Q: A tryptophan sits on one strand of this site, with a loop histidine close by. The target is a bacterial GIY-YIG domain-containing protein, and the binder is an antibody Fv.

Target: MPRPVIEHCWVYIITNEHHSVLYTGVTSDLPGRVWQHRSGDGSAFTRRYNATRLVYFEQGGNMLAMIAREKQIKSGSRAKKVRLIEGFNPEWKDLCDEIL

Starting design: VH: QVQLVESGGGVVRPGRSLRLSCAASGFPFDLYGMNWVRQAPGKGLEWVAYISLGSVEIYYRDSVKGRFTISRDDSKNTLYLQMNSLRTEDTAVYYCARGYIDPKSRGRFTQAMDVWGLGTTVTVSS VL: DIVMTQSPLSLSVTPGEPASISCRSSQSVVDSFGISRLDWYLQKPGHSPQLLIYLASNRFSGVPDRFSGSGSGTEYTLKISRVEAEDVGVYYCMQSRQVPLTFGQGTKLEIK

Backbone model:
């Protein structure tokens, strides 16, 4: 059985200018996925609400684990998502320039 | 002050169980991956186990798989190591260690351990 | 498992002189983004380990600039430009490219 390598997988949260919507996603290519959202090719939801600001991300080494993490965050309250964001990025800065 | 304090060590006979605890304070515990690392007397460091944010990613070294269980309770800011079927070769000081989040890359690409507790001693002998 | 081999295993240095510790991995510890997953720790006598260098060359906060890390692929070096008495202890490299995470066997640094 091959040894697990630690790969690059992310769970992330994007928001709109006023922080009124929070969209949680998972990806193996965080820069590419963020670009898709900013260009309007990410999802109908993020396009409808102009959600293009990356405000949170966490890295894991295993895509199946990160899908489970995405489900945990999505099923949580808005307050739980806000707590994650504010613990990681208290100023709610757009983090797009900080990835990679 | 960021702090990790281990407890639960002791002297036990082979085949017995111990549960180690690591109490965290001074930081948002639920945003960090956590590790157990051990050091046998007079020996080097040996990584034991890792648990991620949300407990979704868990790894063990092979020699403890099936015997040790890492877990966390984020509501209590506490990391645990349940150690069953203890062997003499498990004798060591056990450290808990916090996964580093690089401010520049926000935890990107590293499993470095920036905060360590003082350790708790486990002795397994007949 | 990726085996991490340190050399020398013991080092005796006159204060003020440089020291160099090497760490070799049995296979590359460079990840798919080109990042070397190699860290350095110091364990001073009677203390728990402390992080010195992460990702091969990044100095951890509060670590004096006389410490530097370099290397790539399977070969890594920790350098101390001018050894001080407080630098005494055991130095470990660690790889985090692959599970299990593995340490080198340690290099004990002493003052002459």
């Amino acid at each position: 059985m091959p040894r697990p390598v630690i790969e690059h997988c992310w769970v992330y949260i994007i928001t709109n200018e006023h922080h009124s919507v929070l969209y949680t996603g998972v990806t193996s290519d965080l820069p590419g996925r963020v670009w898709q959202h900013r260009s309007g090719d990410g999802s109908a939801f993020t396009r409808r609400y102009n959600a293009t600001r990356l405000v949170y991300f966490e890295q894991g080494g295993n895509m199946l684990a990160m899908i489970a993490r995405e489900k945990q965050i999505k099923s949580g309250s808005r307050a739980k998502k806000v707590r994650l964001i504010e613990g990681f990025n208290p100023e709610w800065k757009d983090l797009c320039d900080e990835i990679l | 002050q960021v702090q990790l304090v281990e407890s639960g060590g002791g002297v036990v006979r082979p085949g017995r169980s111990l549960r180690l605890s690591c109490a965290a304070s001074g930081f948002p515990f639920d945003l960090y991956g956590m590790n157990w690392v051990r050091q046998a007397p007079g020996k080097g460091l040996e990584w034991v186990a890792y648990i991620s944010l949300g407990s979704v990613e868990i790894y063990y070294r092979d020699s403890v798989k099936g015997r040790f269980t890492i877990s966390r309770d984020d509501s209590k800011n506490t990391l645990y190591l349940q150690m069953n079927s203890l062997r003499t070769e498990d004798t060591a000081v056990y450290y808990c260690a916090r996964g580093y989040i690089d401010p520049k890359s926000r935890g990107r690409f590293t499993q470095a351990m920036d905060v360590w507790g003082l350790g708790t001693t486990v002795t397994v002998s007949s | 498992d990726i085996v991490m081999t340190q050399s020398p295993l013991s080092l005796s240095v006159t204060p003020g002189e440089p020291a160099s510790i090497s760490c070799r991995s049995s296979q590359s510890v460079v990840d798919s983004f080109g990042i070397s997953r190699l860290d350095w720790y110091l364990q001073k006598p009677g203390h728990s380990p402390q992080l010195l260098i992460y990702l091969a060359s990044n100095r951890f906060s509060g670590v004096p600039d006389r410490f530097s890390g370099s290397g790539s692929g399977t070969e890594y070096t920790l350098k101390i430009s001018r050894v001080e008495a407080e630098d005494v202890g055991v130095y470990y490299c660690m790889q985090s490219r692959q599970v299990p995470l593995t340490f080198g066997q340690g290099t004990k640094l002493e003052i002459k």

How do they meet?

A: All structures and binding effects here are predictions from modelled interfaces, not measurements. Numbering is sequential along each chain, and antibody residues are labelled heavy or light.

That tryptophan and histidine are target W10 and H8, and light F33 rests against both. Light CDR3 follows the target's N-terminal stretch, while heavy CDR2 meets the region from target E58 to Q72. Heavy L31 lies on the helix carrying target L84 and F88, and heavy R106 forms a salt bridge with target E98. This design is the first baseline, and any variant that ranks better takes its place.

Q: What happens in the first trial, heavy L31R/E57Y?

A: Predicted affinity decreases sharply. Heavy L31 originally covers target L84, G87 and F88, and heavy E57 hydrogen bonds to the backbone of target G61 and N62. The variant cannot be placed reliably, so its contacts are unknown. Charge on a hydrophobic patch or bulk against a loop could each be responsible.

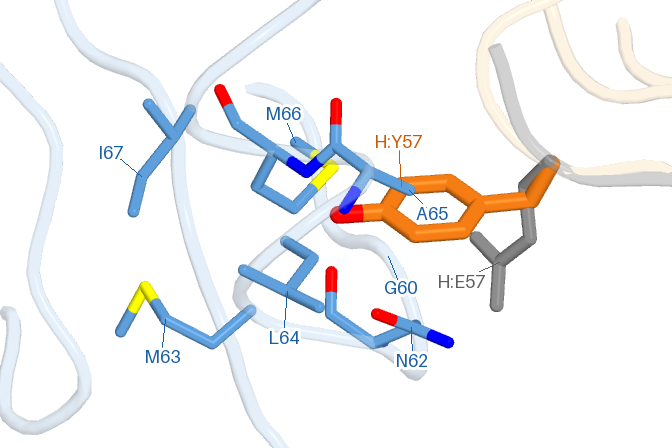
Heavy E57Y is overlaid on the baseline pose near target G60, N62 and A65, with the old side chain gray, the new one orange and target residues blue. These views use one predicted model apiece and draw its polar contacts as dashes; the description keeps to bonds found in a majority of the models.

Q: How about heavy G33S with light R97M?

A: This pair ranks far better and becomes the baseline. Heavy position 33 makes no lasting target contact before or after. Light R97 bonds to the backbone of target I6, whereas light M97 pairs its backbone with target V5. The antibody shifts: heavy Q111 reaches target V5, and heavy E57 moves its packing from target G61 to G60 and adds a hydrogen bond to N62. The gain may come from this reseating, though neither mutation can be credited alone.

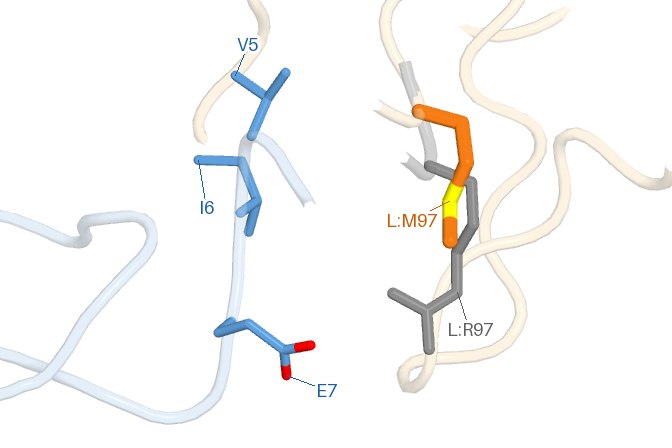
Light R97M is shown beside target V5, I6 and E7.

Q: What does heavy P103K do?

A: Predicted affinity is about the same, so the baseline stays. The proline has no persistent partner, while the lysine hydrogen bonds to the backbone of target F88. Heavy R106 stops packing against that same residue, so gain and loss may cancel.

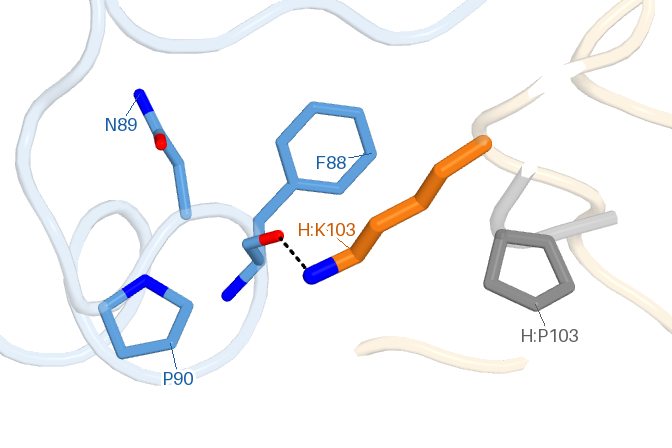
Heavy P103K appears with target F88, N89 and P90.

Q: And light L101H?

A: It ranks worse. The leucine grazes target V5, and the histidine only brushes target I6. Salt bridges to target R3 appear elsewhere, but heavy E57 loses a hydrogen bond to target N62, and heavy R106 loses its packing on target F88 and its salt bridge with E98. The cost seems to be indirect.

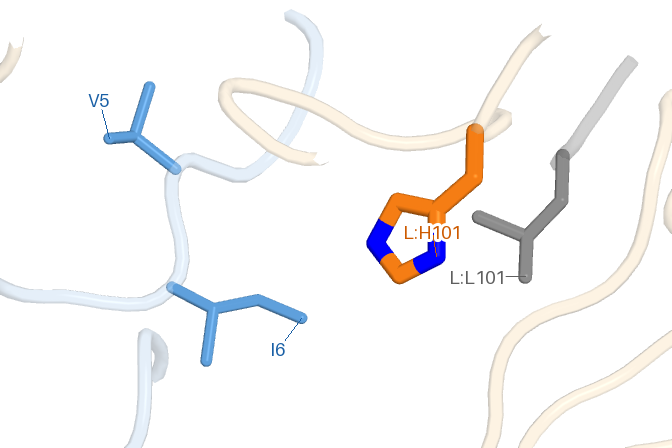
Light L101H is drawn next to target V5 and I6.

Q: What comes of light F33H?

A: It is expected to reduce affinity greatly. Phenylalanine spreads across target E7, H8 and W10, but histidine engages only H8, albeit with a hydrogen bond. The backbone bond from light M97 to target V5 also goes. A smaller, more polar ring apparently cannot replace that broad coverage.

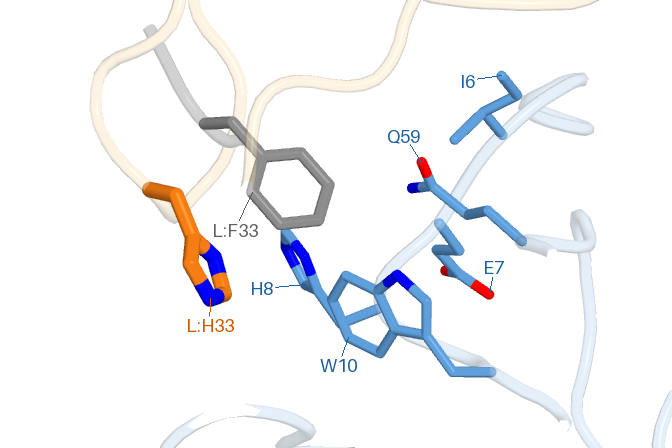
Light F33H is shown with target E7, H8 and W10.

Q: How does heavy D30A/L53N fare?

A: It ranks far worse. In the baseline, heavy D30 forms a salt bridge with target R83, and heavy L53 leans on target E58. The mutations remove a charge and a hydrophobic surface, but with no dependable model of the new complex, the cause stays open.

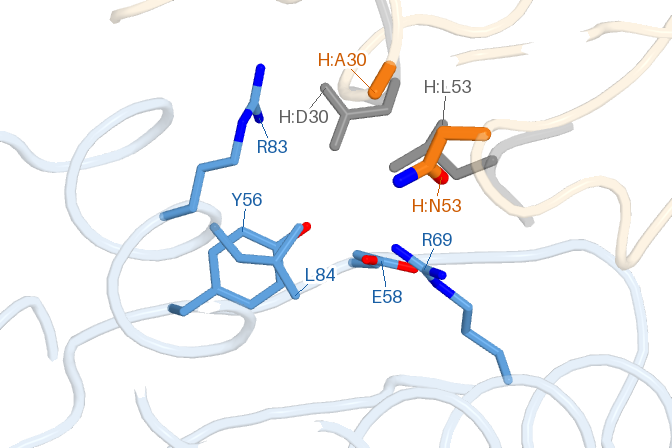
Heavy D30A/L53N is superimposed on the baseline pose near target E58, R69 and R83.

Q: What about heavy V56L/R106L?

A: Predicted affinity decreases. Heavy L56 keeps the valine's contacts with target A68 and R69 but trades A65 for Q72. Heavy L106 rests on target I99, giving up the arginine's packing on target F57 and F88, hydrogen bond to N89 and salt bridge with E98. Heavy E57 also loses its bonds to target N62. Leucine cannot reproduce arginine's polar contacts, although either mutation may contribute.

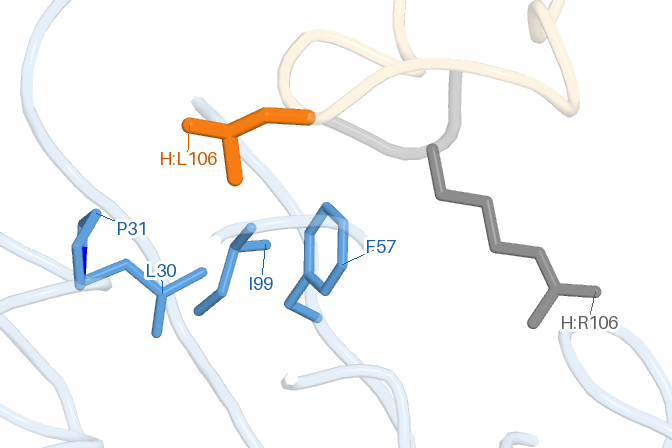
Heavy R106L is shown near target F57 and I99, with the old binder overlaid on the new pose.

Q: Where does light F33I rank?

A: Far worse than the baseline. Isoleucine retains target H8 but loses E7 and W10. Heavy G107 gains a backbone bond to target W10, while heavy E57 loses its bonds to target N62. Hydrophobicity alone seems insufficient here, and the flat face of phenylalanine probably matters.

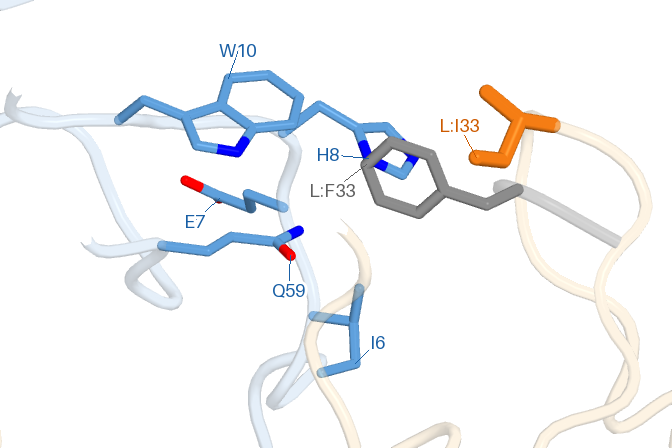
Light F33I appears beside target E7, H8 and W10.

Q: What is the effect of light S32D/S96V?

A: The ranking is essentially unchanged, and neither mutation is kept. Light S32 hydrogen bonds to target H8, whereas the aspartate sits near the similarly charged target E7. Light position 96 only skims target V5 either way. The contacts look less favorable and do not explain the tie.

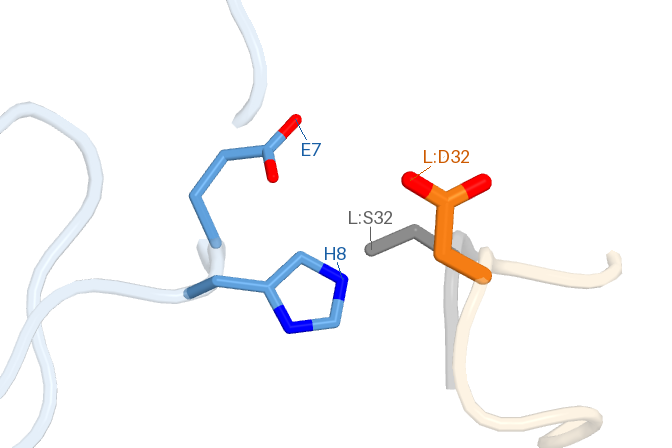
Light S32D is drawn with target E7 and H8.

Q: And light S32D together with heavy E57V?

A: Predicted affinity decreases steeply. Heavy E57 lies against target G60 and A65 and hydrogen bonds to G61 and N62, while valine merely grazes A65. Light D32 hardly reaches target H8, and heavy L31, L53 and V56 each lose some packing. Since light S32D is tolerated in the previous pairing, the missing glutamate is the likelier cause, though it is not isolated.

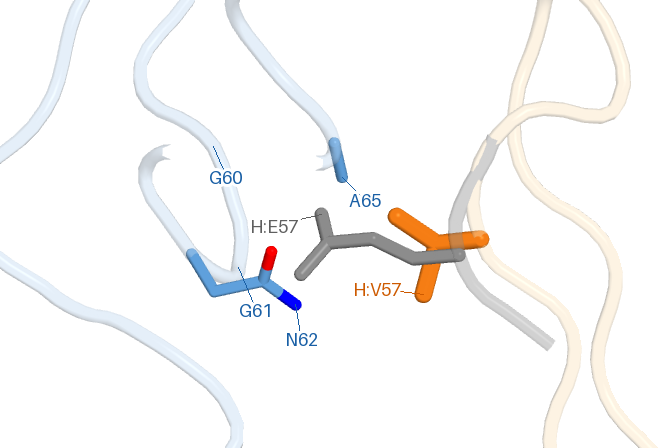
Heavy E57V is shown against target G60, G61, N62 and A65.

Q: What follows from heavy G107L with light F33K?

A: The combination ranks worse. Heavy G107 scarcely meets target F57 and Q59, while the leucine settles against target W10, L30 and I99. Light K33, however, keeps only target H8 from the phenylalanine's patch, and light M97 loses its backbone bond to target V5. The added packing may offset part of that loss.

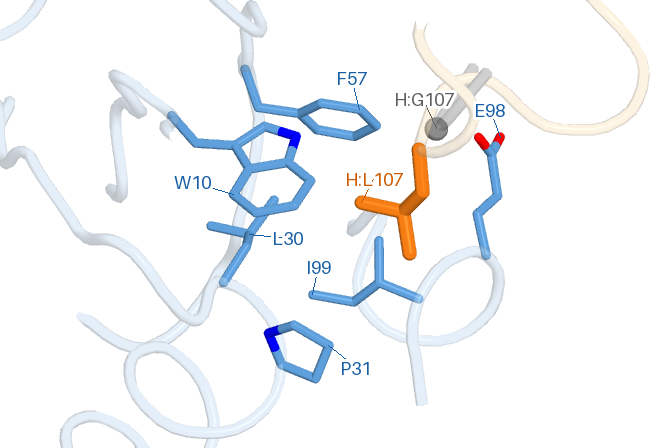
Heavy G107L appears among target W10, L30, F57 and I99.

Q: How does heavy G54Y/R106Y compare?

A: It is expected to reduce affinity substantially. Heavy G54 bonds through its backbone to target Q72, and its replacement instead presses on target R69 and L84. Heavy Y106 touches target E98 but cannot form the arginine's salt bridge. The antibody moves, costing heavy V56 and E57 some contacts. Both added bulk and lost charge are plausible causes.

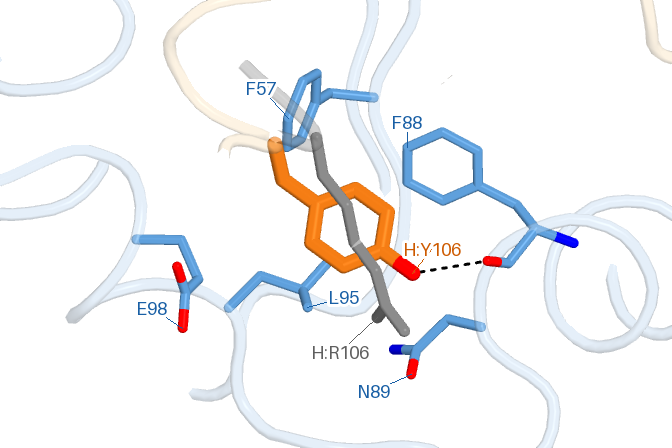
Heavy R106Y is drawn with target F57, F88, N89 and E98.

Q: What happens with heavy S105R?

A: Predicted affinity increases, and this variant becomes the baseline. The serine has no stable target contact, and the arginine only just reaches target E98. Its neighbor, heavy R106, gains a backbone hydrogen bond to that glutamate. Extra positive charge near an acidic residue may help the loop settle there.

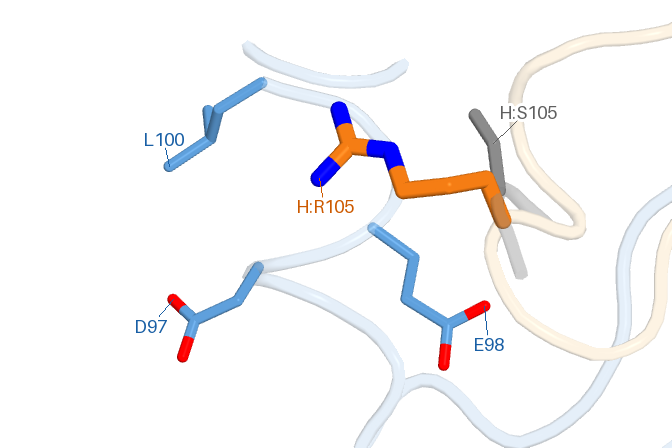
Heavy S105R is shown near target D97, E98 and L100.

Q: And heavy L53W?

A: It ranks far worse. Tryptophan keeps the leucine's packing against target E58, adds a hydrogen bond to it and reaches target R69. Meanwhile, heavy R106 loses its backbone bond to target E98, and light V99 stops packing against target R3. The large ring may disturb the wider fit, but the contacts hardly explain so large a drop.

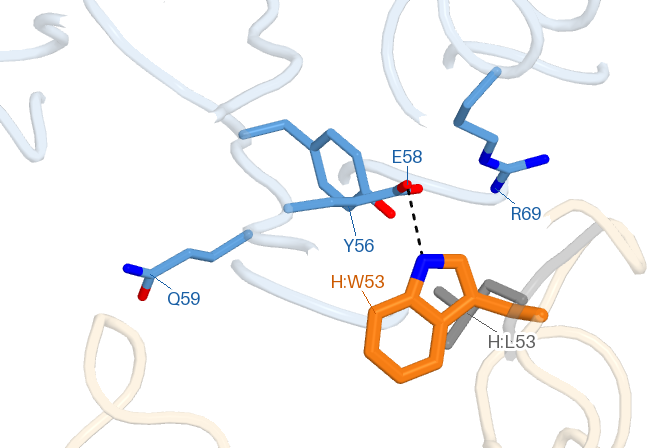
Heavy L53W appears with target Y56, E58, Q59 and R69.

Q: What about heavy G54Y with light R37K?

A: There is a large decrease in predicted affinity. The tyrosine lies against target E58 and R69, replacing the glycine's bond to Q72. Light R37 rests on target I6, which the lysine only brushes. The pose shifts, and heavy D30, L31 and L53 lose contacts with target R83, L84 and E58, respectively. Those heavy-chain losses suggest crowding by the tyrosine, without clearing the lysine.

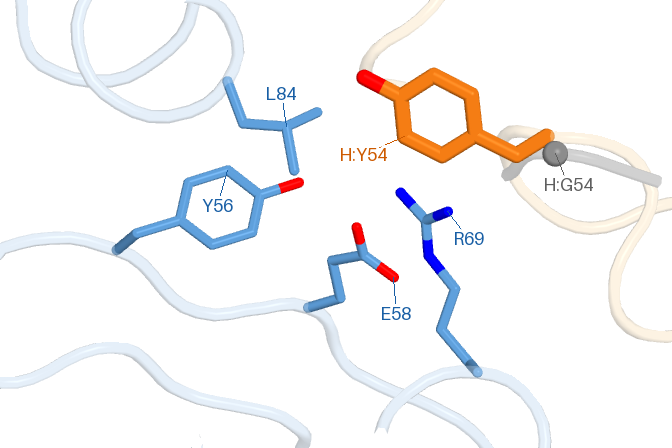
Heavy G54Y is shown near target E58, R69 and L84, with the old binder superimposed on the new pose.

Q: How does the trial of heavy L53F/F109N turn out?

A: This pair is expected to reduce affinity markedly. Heavy F53 contacts target E58, as the leucine does. Heavy F109 spans target F57, E58 and Q59, whereas asparagine touches target I6 and bonds to the Q59 backbone. Heavy E57 and R106 also lose hydrogen bonds. Losing aromatic cover over the strand may matter, as may extra bulk at heavy position 53.

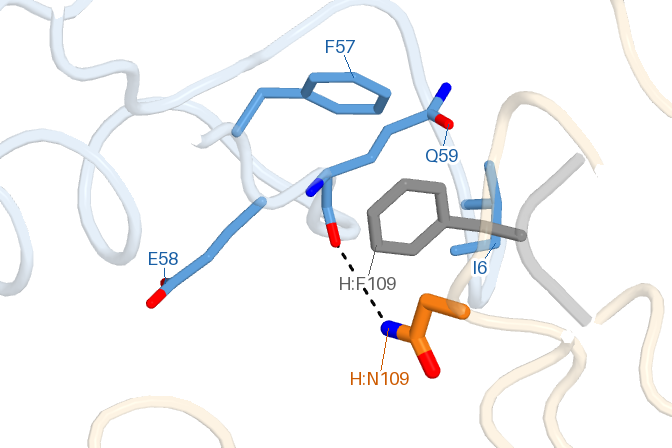
Heavy F109N is drawn beside target I6, F57, E58 and Q59.

Q: What does light F33Y/M97R do?

A: It ranks worse. In this baseline, light F33 covers target I6, E7, H8 and W10. Tyrosine keeps target H8 and W10 and hydrogen bonds to H8, but loses the rest. The arginine makes only glancing contacts and lacks the methionine's backbone bond to target V5. Gains by heavy R106 and G107 apparently do not compensate for a looser hold on the N-terminal stretch.

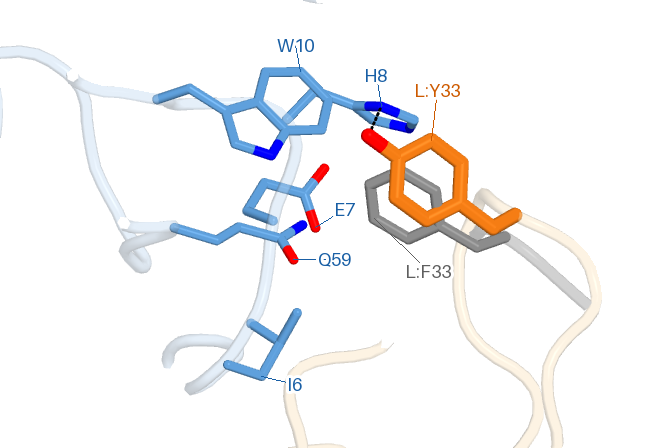
Light F33Y appears with target I6, E7, H8 and W10.

Q: And light F33Y paired with heavy G54F?

A: Predicted affinity decreases greatly. Heavy F54 exchanges the glycine's bond to target Q72 for packing on E58, R69 and L84. Light Y33 keeps only target H8 from the original patch and bonds to the backbone of target S28. The antibody shifts, and heavy D30, L31 and V56 lose contacts. This resembles the other variants with a ring at heavy position 54, though each carries a second mutation.

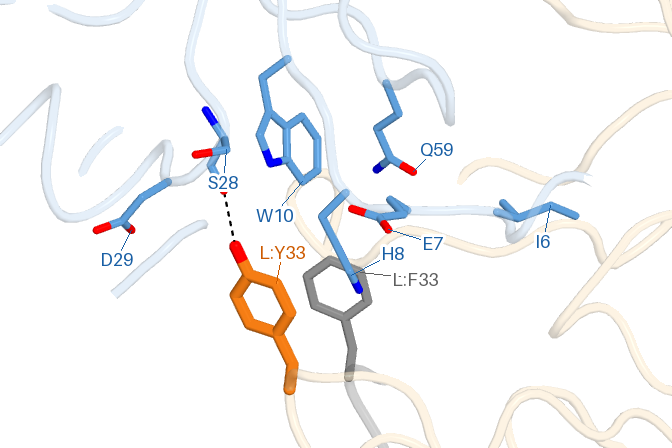
Light F33Y is shown among target H8, W10, S28 and D29.

Q: Which design ranks best overall?

A: The one carrying heavy G33S/S105R and light R97M. It ranks far better than the start, and its interface is predicted with confidence.

Its sequence is: VH: QVQLVESGGGVVRPGRSLRLSCAASGFPFDLYSMNWVRQAPGKGLEWVAYISLGSVEIYYRDSVKGRFTISRDDSKNTLYLQMNSLRTEDTAVYYCARGYIDPKRRGRFTQAMDVWGLGTTVTVSS VL: DIVMTQSPLSLSVTPGEPASISCRSSQSVVDSFGISRLDWYLQKPGHSPQLLIYLASNRFSGVPDRFSGSGSGTEYTLKISRVEAEDVGVYYCMQSMQVPLTFGQGTKLEIK

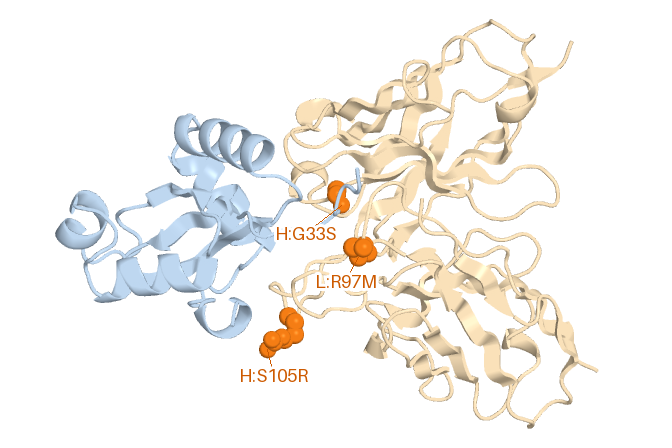
The whole complex shows the target in pale blue and the binder in pale orange, with side chains that differ from the start as orange spheres.

Q: So what does this target want from a binder?

A: The predictions favor a flat, nonpolar ring at light F33, spread over target I6, E7, H8 and W10. They favor a carboxylate at heavy E57 to accept hydrogen bonds from the target's G61 and N62 loop, and positive charge at heavy R105 and R106 near target E98. Heavy S33 and light M97 are favored as a pair, with the latter's backbone bonded to target V5.

Support for the remaining positions comes mostly from paired mutations, so it is less certain. It points to an acid at heavy D30 facing target R83, modest aliphatic side chains at heavy L31, L53 and V56, glycine at heavy position 54, and an aromatic ring at heavy F109 over the target's strand.

The predictions argue against large rings at heavy positions 53 and 54, histidine at light position 101, uncharged replacements for heavy E57 or R106, and anything that narrows the coverage of light F33. A new local contact is not expected to enhance affinity reliably when it costs established contacts elsewhere.